# Mutating an antibody Fv against a Rosistilla HEAT repeat protein

The target was a HEAT repeat domain-containing protein from Rosistilla, possibly a single domain of it: MPELEEVIDQLWLHNTFAEDPWTVDRAFAAIRDDGEIAIDGLIWALGHKDVGLKLLALRLLREFGEEAKRALQAVEKCLLDGNRLVRIAAGETVRLMQKFADQV

The starting Fv, numbered sequentially along each chain: VH: EVQLVESGGGLVQPGGSLRLSCVASGLTSNPYAMSWVRQAPGKGLEWVSAILSLSGDTYYSDSVKGRFTISRDSSMNTLYLQMDSLRVEDTAVYFCARTDFEYDEDENDLDISEEYWGQGTLVTVSS VL: QSVVTQPPSVSAAPGQKVTISCSGGSFILDIDSLSWYQQLPGTAPKLLIYDASNRFSGIPDRFSGSKSGTSATLDITGLQTGDEADYYCGTMDFDKNRYVFGGGTKLTVL

Co-folded model of the target and the binder:
């Protein structure tokens, strides 16, 4: 509970209108050591209405890579998101996660 | 070559039930959506229901919500539509369809990589 | 339900061009997810165009789609007698999590 709230706070702190590599690097650095709680926070963000938060979450899921594989079902739902940029980012993220499944 | 084959259509009285099946062969591993689309005689297309391949999330048109249930059996590559409390206005040819999505890295875009339709099965609801 | 409007019929001679419109009626549909389908007599629908202007694999370039505002068009050039069919647009209604087809347009090639 408190740990998830901290991850959520970091996601909001780094939320932007544009996906910027420097912002992504700082956001990832802020949560990368939180393990499964970080992934839970990213899945939560995918369910949120805010486009910037969803785009950041999808980008961070790609940074976590194979560790974030369990998020695949939540990412698939974003293939039907109302925002086209979210749909594209979800497609990239699904492809990456399926690549890890094939290598296992 | 991918093929979708519907079955289970027939004549039923109002208030009755039918279960449609859609058997697929030659499928890929891409994320996809499967759908039921119906067409009443002499009328246009009407989307009925869809299911997502990975999450299993389901979606229904308002006209069938609460009466129809979409489901999938991945071990049999089969899509189902359970139709309960049937009405005369449910009379139609029912098609199953599958749409596959693929991220195109070169264009940074989400493509429809494949789309398949069955030939339909007729459901007649007559009093 | 959302009303997606298409003209009920269009016609032109072989070799000519025809344009079929699709509009969202009284509210804005997501035109960026709009697809065009061809249904030949007695057959299942076939995808022609997705995302308003992307041609599906194997569809000849005499079929093209475009969009403006809340309206989309399908252009068919070099009409052939085999193009005689019903044409549907379809799009997502993301507010209601549903797919909506237009009413369909019958193309006659004279």
């Amino acid at each position: 509970m408190p740990e998830l709230e901290e991850v959520i706070d970091q996601l909001w702190l780094h939320n932007t209108f544009a996906e910027d590599p420097w912002t992504v690097d700082r956001a990832f650095a802020a949560i990368r050591d939180d393990g499964e709680i970080a992934i839970d926070g990213l899945i939560w963000a995918l369910g949120h209405k805010d486009v910037g938060l969803k785009l950041l979450a999808l980008r961070l899921l790609r940074e976590f890579g194979e560790e974030a594989k369990r998020a695949l079902q939540a990412v698939e739902k974003c293939l039907l998101d109302g925002n086209r940029l979210v749909r594209i980012a979800a497609g990239e993220t699904v492809r990456l996660m399926q690549k890890f499944a094939d290598q296992v | 070559e991918v093929q979708l084959v519907e079955s289970g259509g027939g004549l039923v009285q109002p208030g009755g039930s039918l279960r449609l099946s859609c058997v697929a062969s030659g499928l890929t591993s891409n994320p996809y959506a499967m759908s039921w689309v119906r067409q009443a005689p002499g009328k246009g297309l009407e989307w009925v229901s869809a299911i997502l391949s990975l999450s299993g999330d389901t979606y229904y048109s308002d006209s069938v919500k609460g009466r129809f249930t979409i489901s999938r059996d991945s071990s049999m590559n089969t899509l189902y539509l359970q139709m309960d409390s049937l009405r005369v206005e449910d009379t139609a040819v029912y098609f199953c369809a599958r749409t596959d999505f693929e991220y195109d890295e070169d264009e940074n875009d989400l493509d429809i990589s494949e789309e398949y339709w069955g030939q339909g099965t007729l459901v007649t609801v007559s009093s | 339900q959302s009303v997606v409007t298409q003209p009920p019929s269009v016609s032109a001679a072989p070799g000519q061009k025809v344009t079929i419109s699709c509009s969202g009626g009284s509210f804005i549909l997501d035109i960026d997810s709009l697809s065009w389908y061809q249904q030949l007599p007695g057959t299942a629908p076939k995808l022609l165009i997705y995302d308003a202007s992307n041609r599906f694999s194997g569809i000849p370039d005499r079929f093209s789609g475009s969009k403006s505002g809340t309206s989309a068009t399908l252009d068919i050039t070099g009409l052939q007698t085999g193009d005689e069919a019903d044409y549907y647009c379809g799009t997502m209604d993301f507010d209601k999590n549903r797919y909506v087809f237009g009413g369909g347009t019958k193309l006659t090639v004279l």

No binder here was made or assayed; all structures and binding effects are computed predictions.

## Round 1: VH D57E and L110W

VH D57 formed a salt bridge with target K77, and VH L110 rested against target L79, R87 and I88. Lengthening the acid and enlarging the leucine made predicted binding far weaker, so both mutations were dropped. The complex could not be modelled reliably. Tryptophan may have been too bulky, but neither change was tested alone.

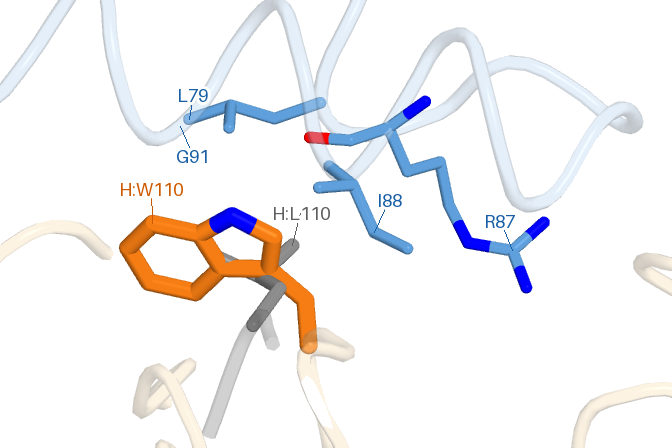
VH L110W near target L79, R87, I88 and G91, with the old side chain gray, the new one orange and target residues blue. Here and below, any dashes link polar atoms that lie close in one sampled model; the text goes by what most predictions agree on, which may be fewer bonds.

## Round 2: VL F94L

VL F94, in CDR-L3, lay across target L80, D81 and G82. With leucine there, computed binding went down sharply and no dependable pose emerged. Both residues are hydrophobic, so the ring's broad, flat face probably mattered.

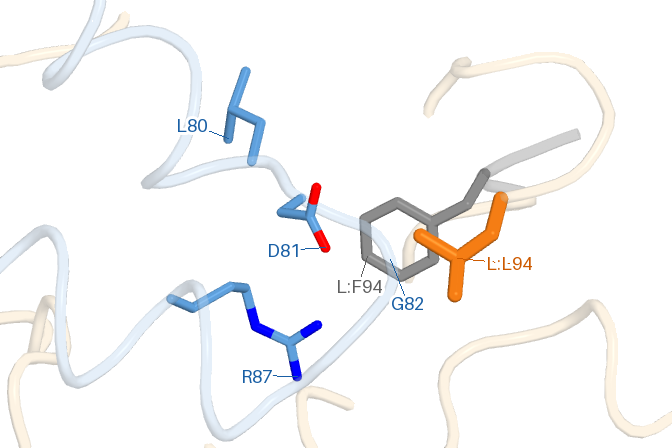
VL F94L, overlaid on the earlier pose, with target L80, D81, G82 and R87.

## Round 3: VH S29D and Y103F

The backbone of VH S29 hydrogen-bonded to target Q98, while VH Y103 covered target I88, G91, E92 and R95. The pair was predicted to diminish binding greatly, leaving the Fv's placement uncertain. Either the added charge or the missing tyrosine hydroxyl could have been responsible.

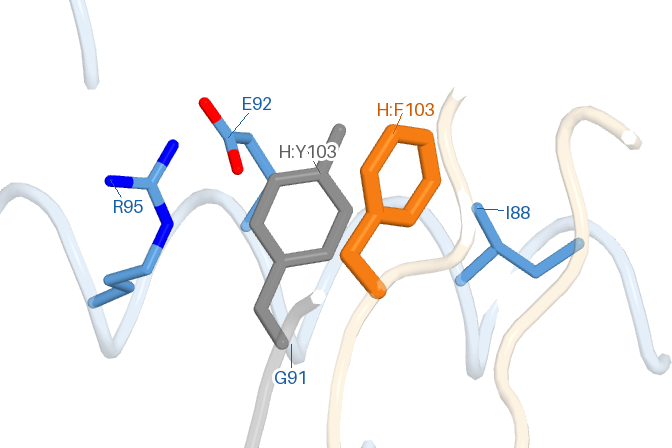
VH Y103F with target I88, G91, E92 and R95.

## Round 4: VH L52Y

VH L52, in CDR-H2, nestled against target E76, K77 and L80. Predicted affinity decreased steeply with tyrosine, and the pose became unreliable. A large ring may not fit where leucine did.

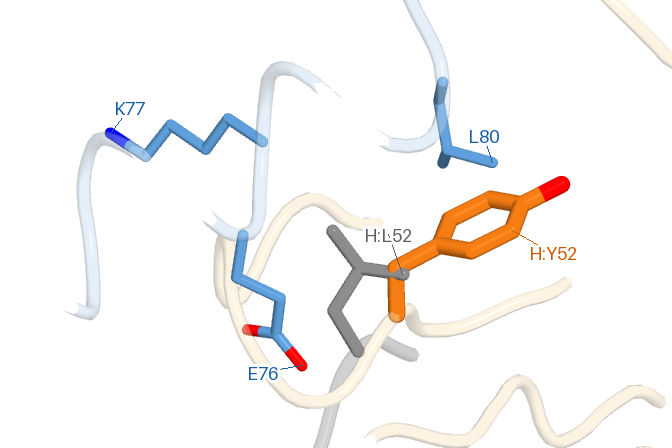
VH L52Y, overlaid on the earlier pose, with target E76, K77 and L80.

## Round 5: VH L54R and D57A

VH L54 touched target L72 and E76 and made backbone hydrogen bonds to Q73 and E76; VH D57 paired with target K77. By the model, the double mutant was much less likely to bind, and it had no credible pose. Losing a hydrophobic contact or the salt bridge could explain that.

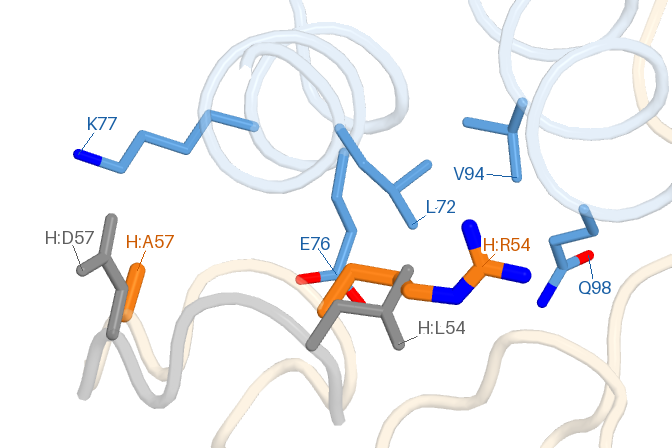
VH L54R and D57A, overlaid on the earlier pose, with target L72, E76, K77, V94 and Q98.

## Round 6: VH L52Y and D109A

Tyrosine again replaced the leucine beside target E76, K77 and L80, and alanine replaced VH D109, the salt-bridge partner of target R84. Computed binding went far down, with no trustworthy complex. L52Y had done that alone, so this said little about D109.

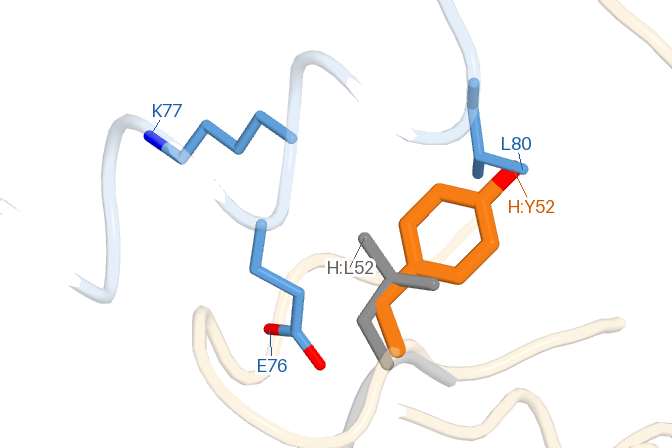
VH L52Y, overlaid on the earlier pose, beside target E76, K77 and L80.

## Round 7: VH Y103D and VL F94I

These mutations removed the VH ring over target I88, G91, E92 and R95 and the VL ring over L80, D81 and G82. Predicted binding was much weaker, and the pose was unresolved. Aspartate might repel E92, though round 2 suggested that losing F94 could suffice.

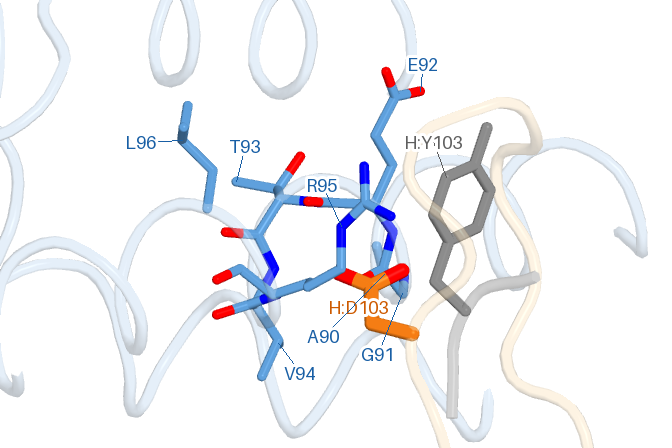
VH Y103D, overlaid on the earlier pose, with target A90 through L96.

## Round 8: VH L52I

Isoleucine took the place of the leucine against target E76, K77 and L80. Predicted affinity decreased drastically, and no reliable pose was found. Since this isomer fared badly, as tyrosine had, the site probably depended on leucine's particular shape.

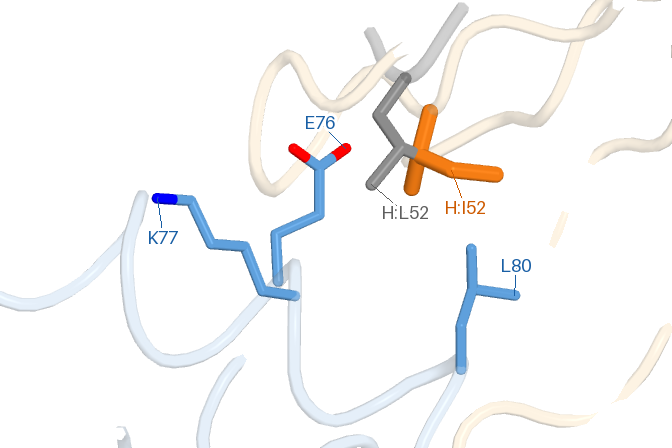
VH L52I, overlaid on the earlier pose, with target E76, K77 and L80.

## Round 9: VH L54N and S55D

VH L54 leaned on target L72 and E76, while VH S55 touched Q73 and hydrogen-bonded to E76 through its backbone and side chain. The pair was predicted to diminish binding severely, so the starting Fv remained the running best. No convincing pose emerged. Aspartate would put a negative charge beside E76, a plausible cause, though L54N also removed hydrophobic surface.

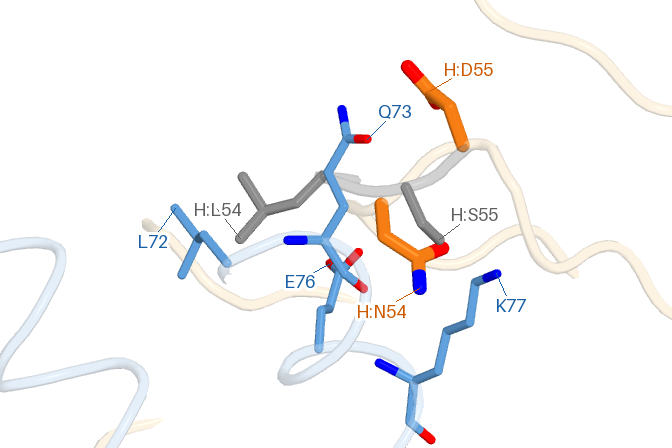
VH L54N and S55D, overlaid on the earlier pose, with target L72, Q73, E76 and K77.

## Round 10: VH I112N

VH I112, in CDR-H3, had no consistent contact with the target. Asparagine made predicted binding stronger, and this became the running best.

N112 did not engage the target either, but its neighbours changed. VH F101 met target L79, VH D111 formed a salt bridge with R84, and the VH Y103 backbone hydrogen-bonded to R95. Meanwhile Y103 lost target I88, and VH D57 lost K77. The benefit was probably indirect, through the loop's conformation.

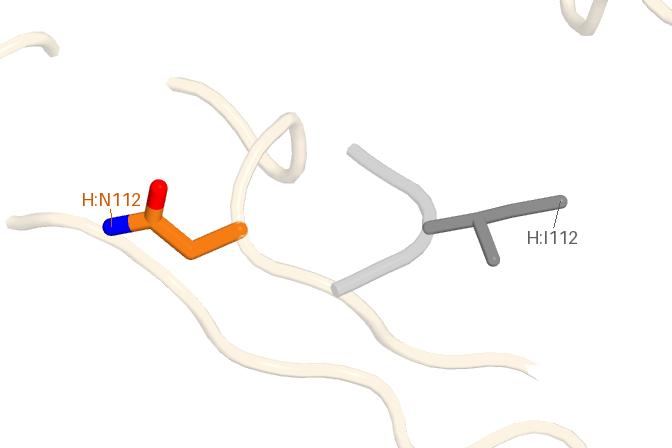
VH I112N, with the old binder overlaid on the new pose and no target residue near enough to draw.

## Round 11: VH E114I and VL M92W

VH E114 made no steady target contact, and VL M92 only grazed target L80. Computed binding went up, and both mutations were carried forward.

VL W92 now sat against L80, while VH I114 made no lasting contact. VH P31 gained target E76 and VH L54 gained contact with Q73, including a backbone hydrogen bond. The D111–R84 bridge, the L110–I88 contact and a backbone bond from VL D32 to target G82 disappeared. Better coverage of hydrophobic L80 was a plausible reason, but M92W was never isolated.

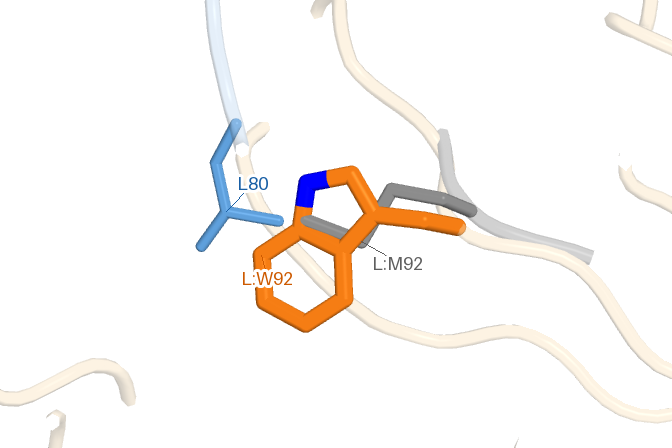
VL M92W beside target L80, with the old binder overlaid on the new pose.

## Round 12: VH A33L and G56R

Neither VH A33 in CDR-H1 nor VH G56 in CDR-H2 touched the target consistently. Together, the mutations were predicted to boost binding, and they joined the running best.

L33 still had no steady contact, R56 merely brushed target E76, and VH L54 lost its backbone bond to Q73. Arginine might complement E76's charge, but the contacts did not explain the gain.

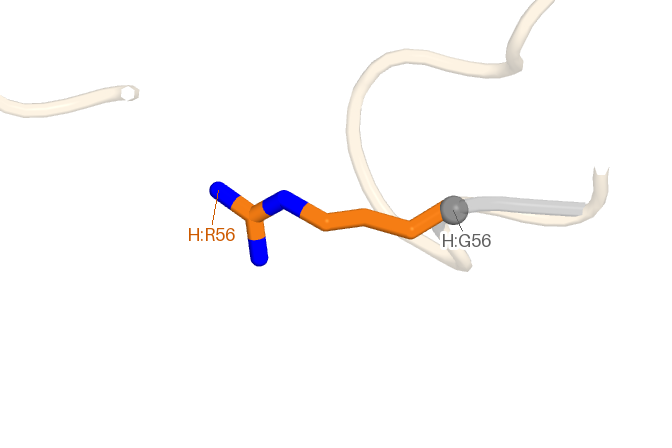
VH G56R, with no target residue near enough to draw.

## Round 13: VH S55T and VL D32S

VH S55 now touched target Q73 and K77 and hydrogen-bonded to E76, while VL D32 skimmed target R84. Predicted affinity decreased, and neither mutation was kept.

T55 preserved the E76 bonds but lost K77, as did VH D57, which had regained that contact. S32 still skimmed R84. Threonine's methyl may have disturbed the loop, or removing an acid near R84 may have hurt.

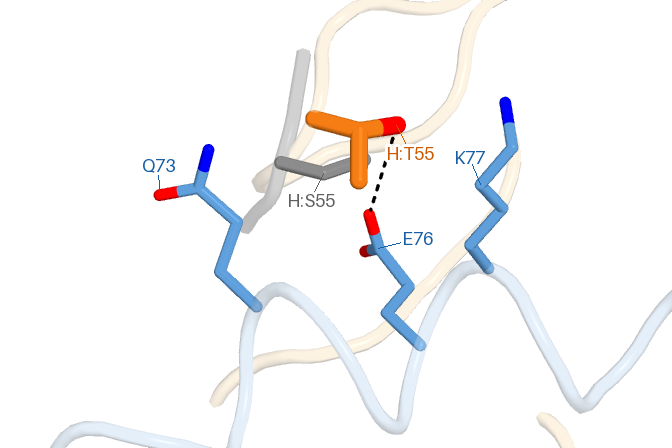
VH S55T with target Q73, E76 and K77.

## Round 14: VH D109T

VH D109 still formed its salt bridge with target R84. With threonine, computed binding stayed about level, so the running best stood. T109 hardly reached R84, but VL D32 settled against it, perhaps compensating for the lost bridge.

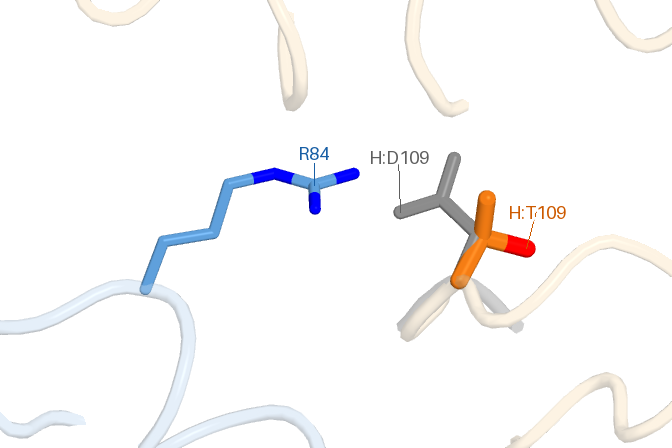
VH D109T beside target R84.

## Round 15: VL I31G

VL I31, in CDR-L1, had no regular target contact. Predicted binding was essentially unchanged with glycine, which was not adopted. G31 made marginal contact with target R84, and VL D30 lost its salt bridge with R87, suggesting that this bridge was dispensable.

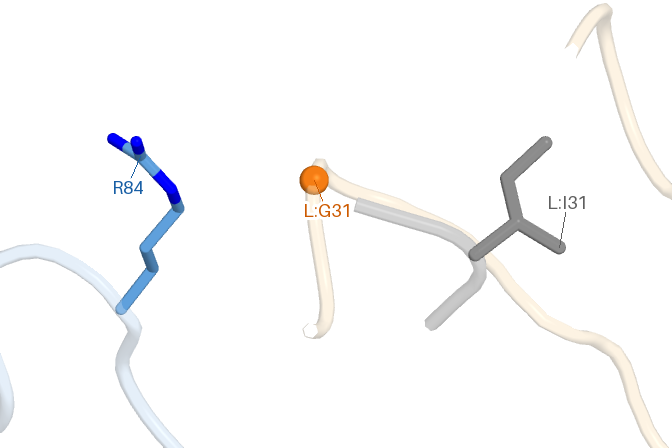
VL I31G near target R84, with the old binder overlaid on the new pose.

## Round 16: VH F101N and VL D32S

VH F101 lay against target L79 and L80, and VL D32 lightly touched R84. This variant was far less likely to bind, by the model, and was discarded.

The pose shifted. N101 contacted target G91 and R95, hydrogen-bonding to the former's backbone and to the arginine, while S32 lost R84. VH Y32 reached L79 and VL F94 reached G82, but VH P31 lost E76 and V94, and VH S53 lost a hydrogen bond to E76. Removing the ring from the leucines was probably costly, although D32S also featured in round 13's decline.

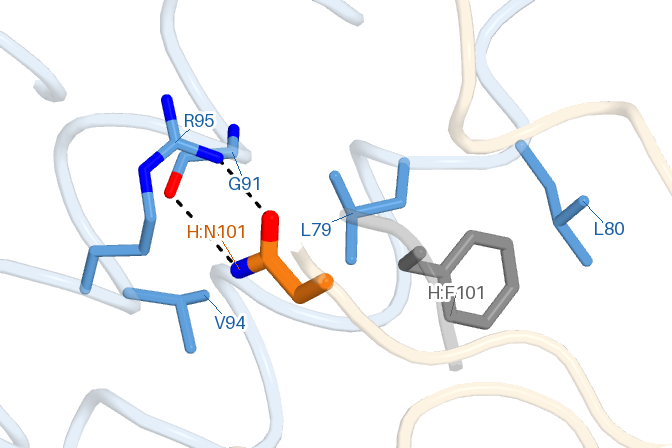
VH F101N with target L79, L80, G91, V94 and R95.

## The overall best and what this target wants

The round 12 design came out best, with a confidently modelled interface and far stronger predicted binding than the start. It carried VH A33L, G56R, I112N and E114I, plus VL M92W: VH: EVQLVESGGGLVQPGGSLRLSCVASGLTSNPYLMSWVRQAPGKGLEWVSAILSLSRDTYYSDSVKGRFTISRDSSMNTLYLQMDSLRVEDTAVYFCARTDFEYDEDENDLDNSIEYWGQGTLVTVSS VL: QSVVTQPPSVSAAPGQKVTISCSGGSFILDIDSLSWYQQLPGTAPKLLIYDASNRFSGIPDRFSGSKSGTSATLDITGLQTGDEADYYCGTWDFDKNRYVFGGGTKLTVL

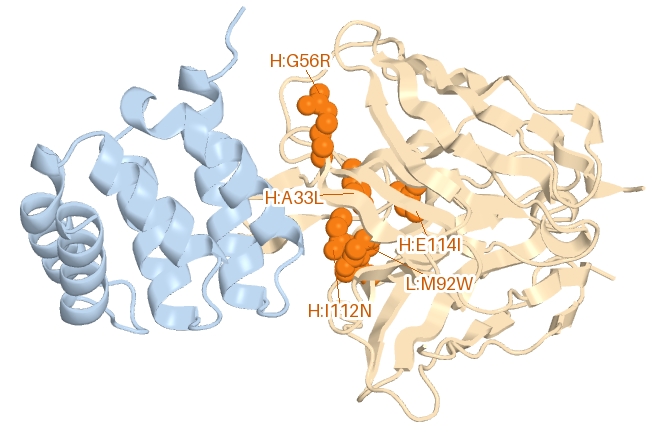
The final complex, with the target pale blue, the binder pale orange and the mutated side chains as orange spheres.

The predictions favor covering target L79 and L80 with hydrophobic side chains: rings at VH F101, VL W92 and VL F94, and leucines at VH L52 and L110. Single mutations gave the firmest evidence, supporting leucine at VH 52 and phenylalanine at VL 94.

Target E76 appears to want hydrogen bonds from the CDR-H2 backbone and the small serines VH S53 and S55, with VH L54 against L72. VH Y103 covered G91 and E92, and VH P31 touched V94.

Acids met the basic residues, with VH D57 at K77, VH E105 at R95, VH D109 at R84 and VL D30 at R87. The last two bridges could each be lost with little predicted cost.

The predictions argue against reshaping snug hydrophobic contacts, even conservatively, and more tentatively against an acid beside E76 or a polar residue at VH 101. Every gain came from mutating positions with little or no target contact while keeping the main contact residues.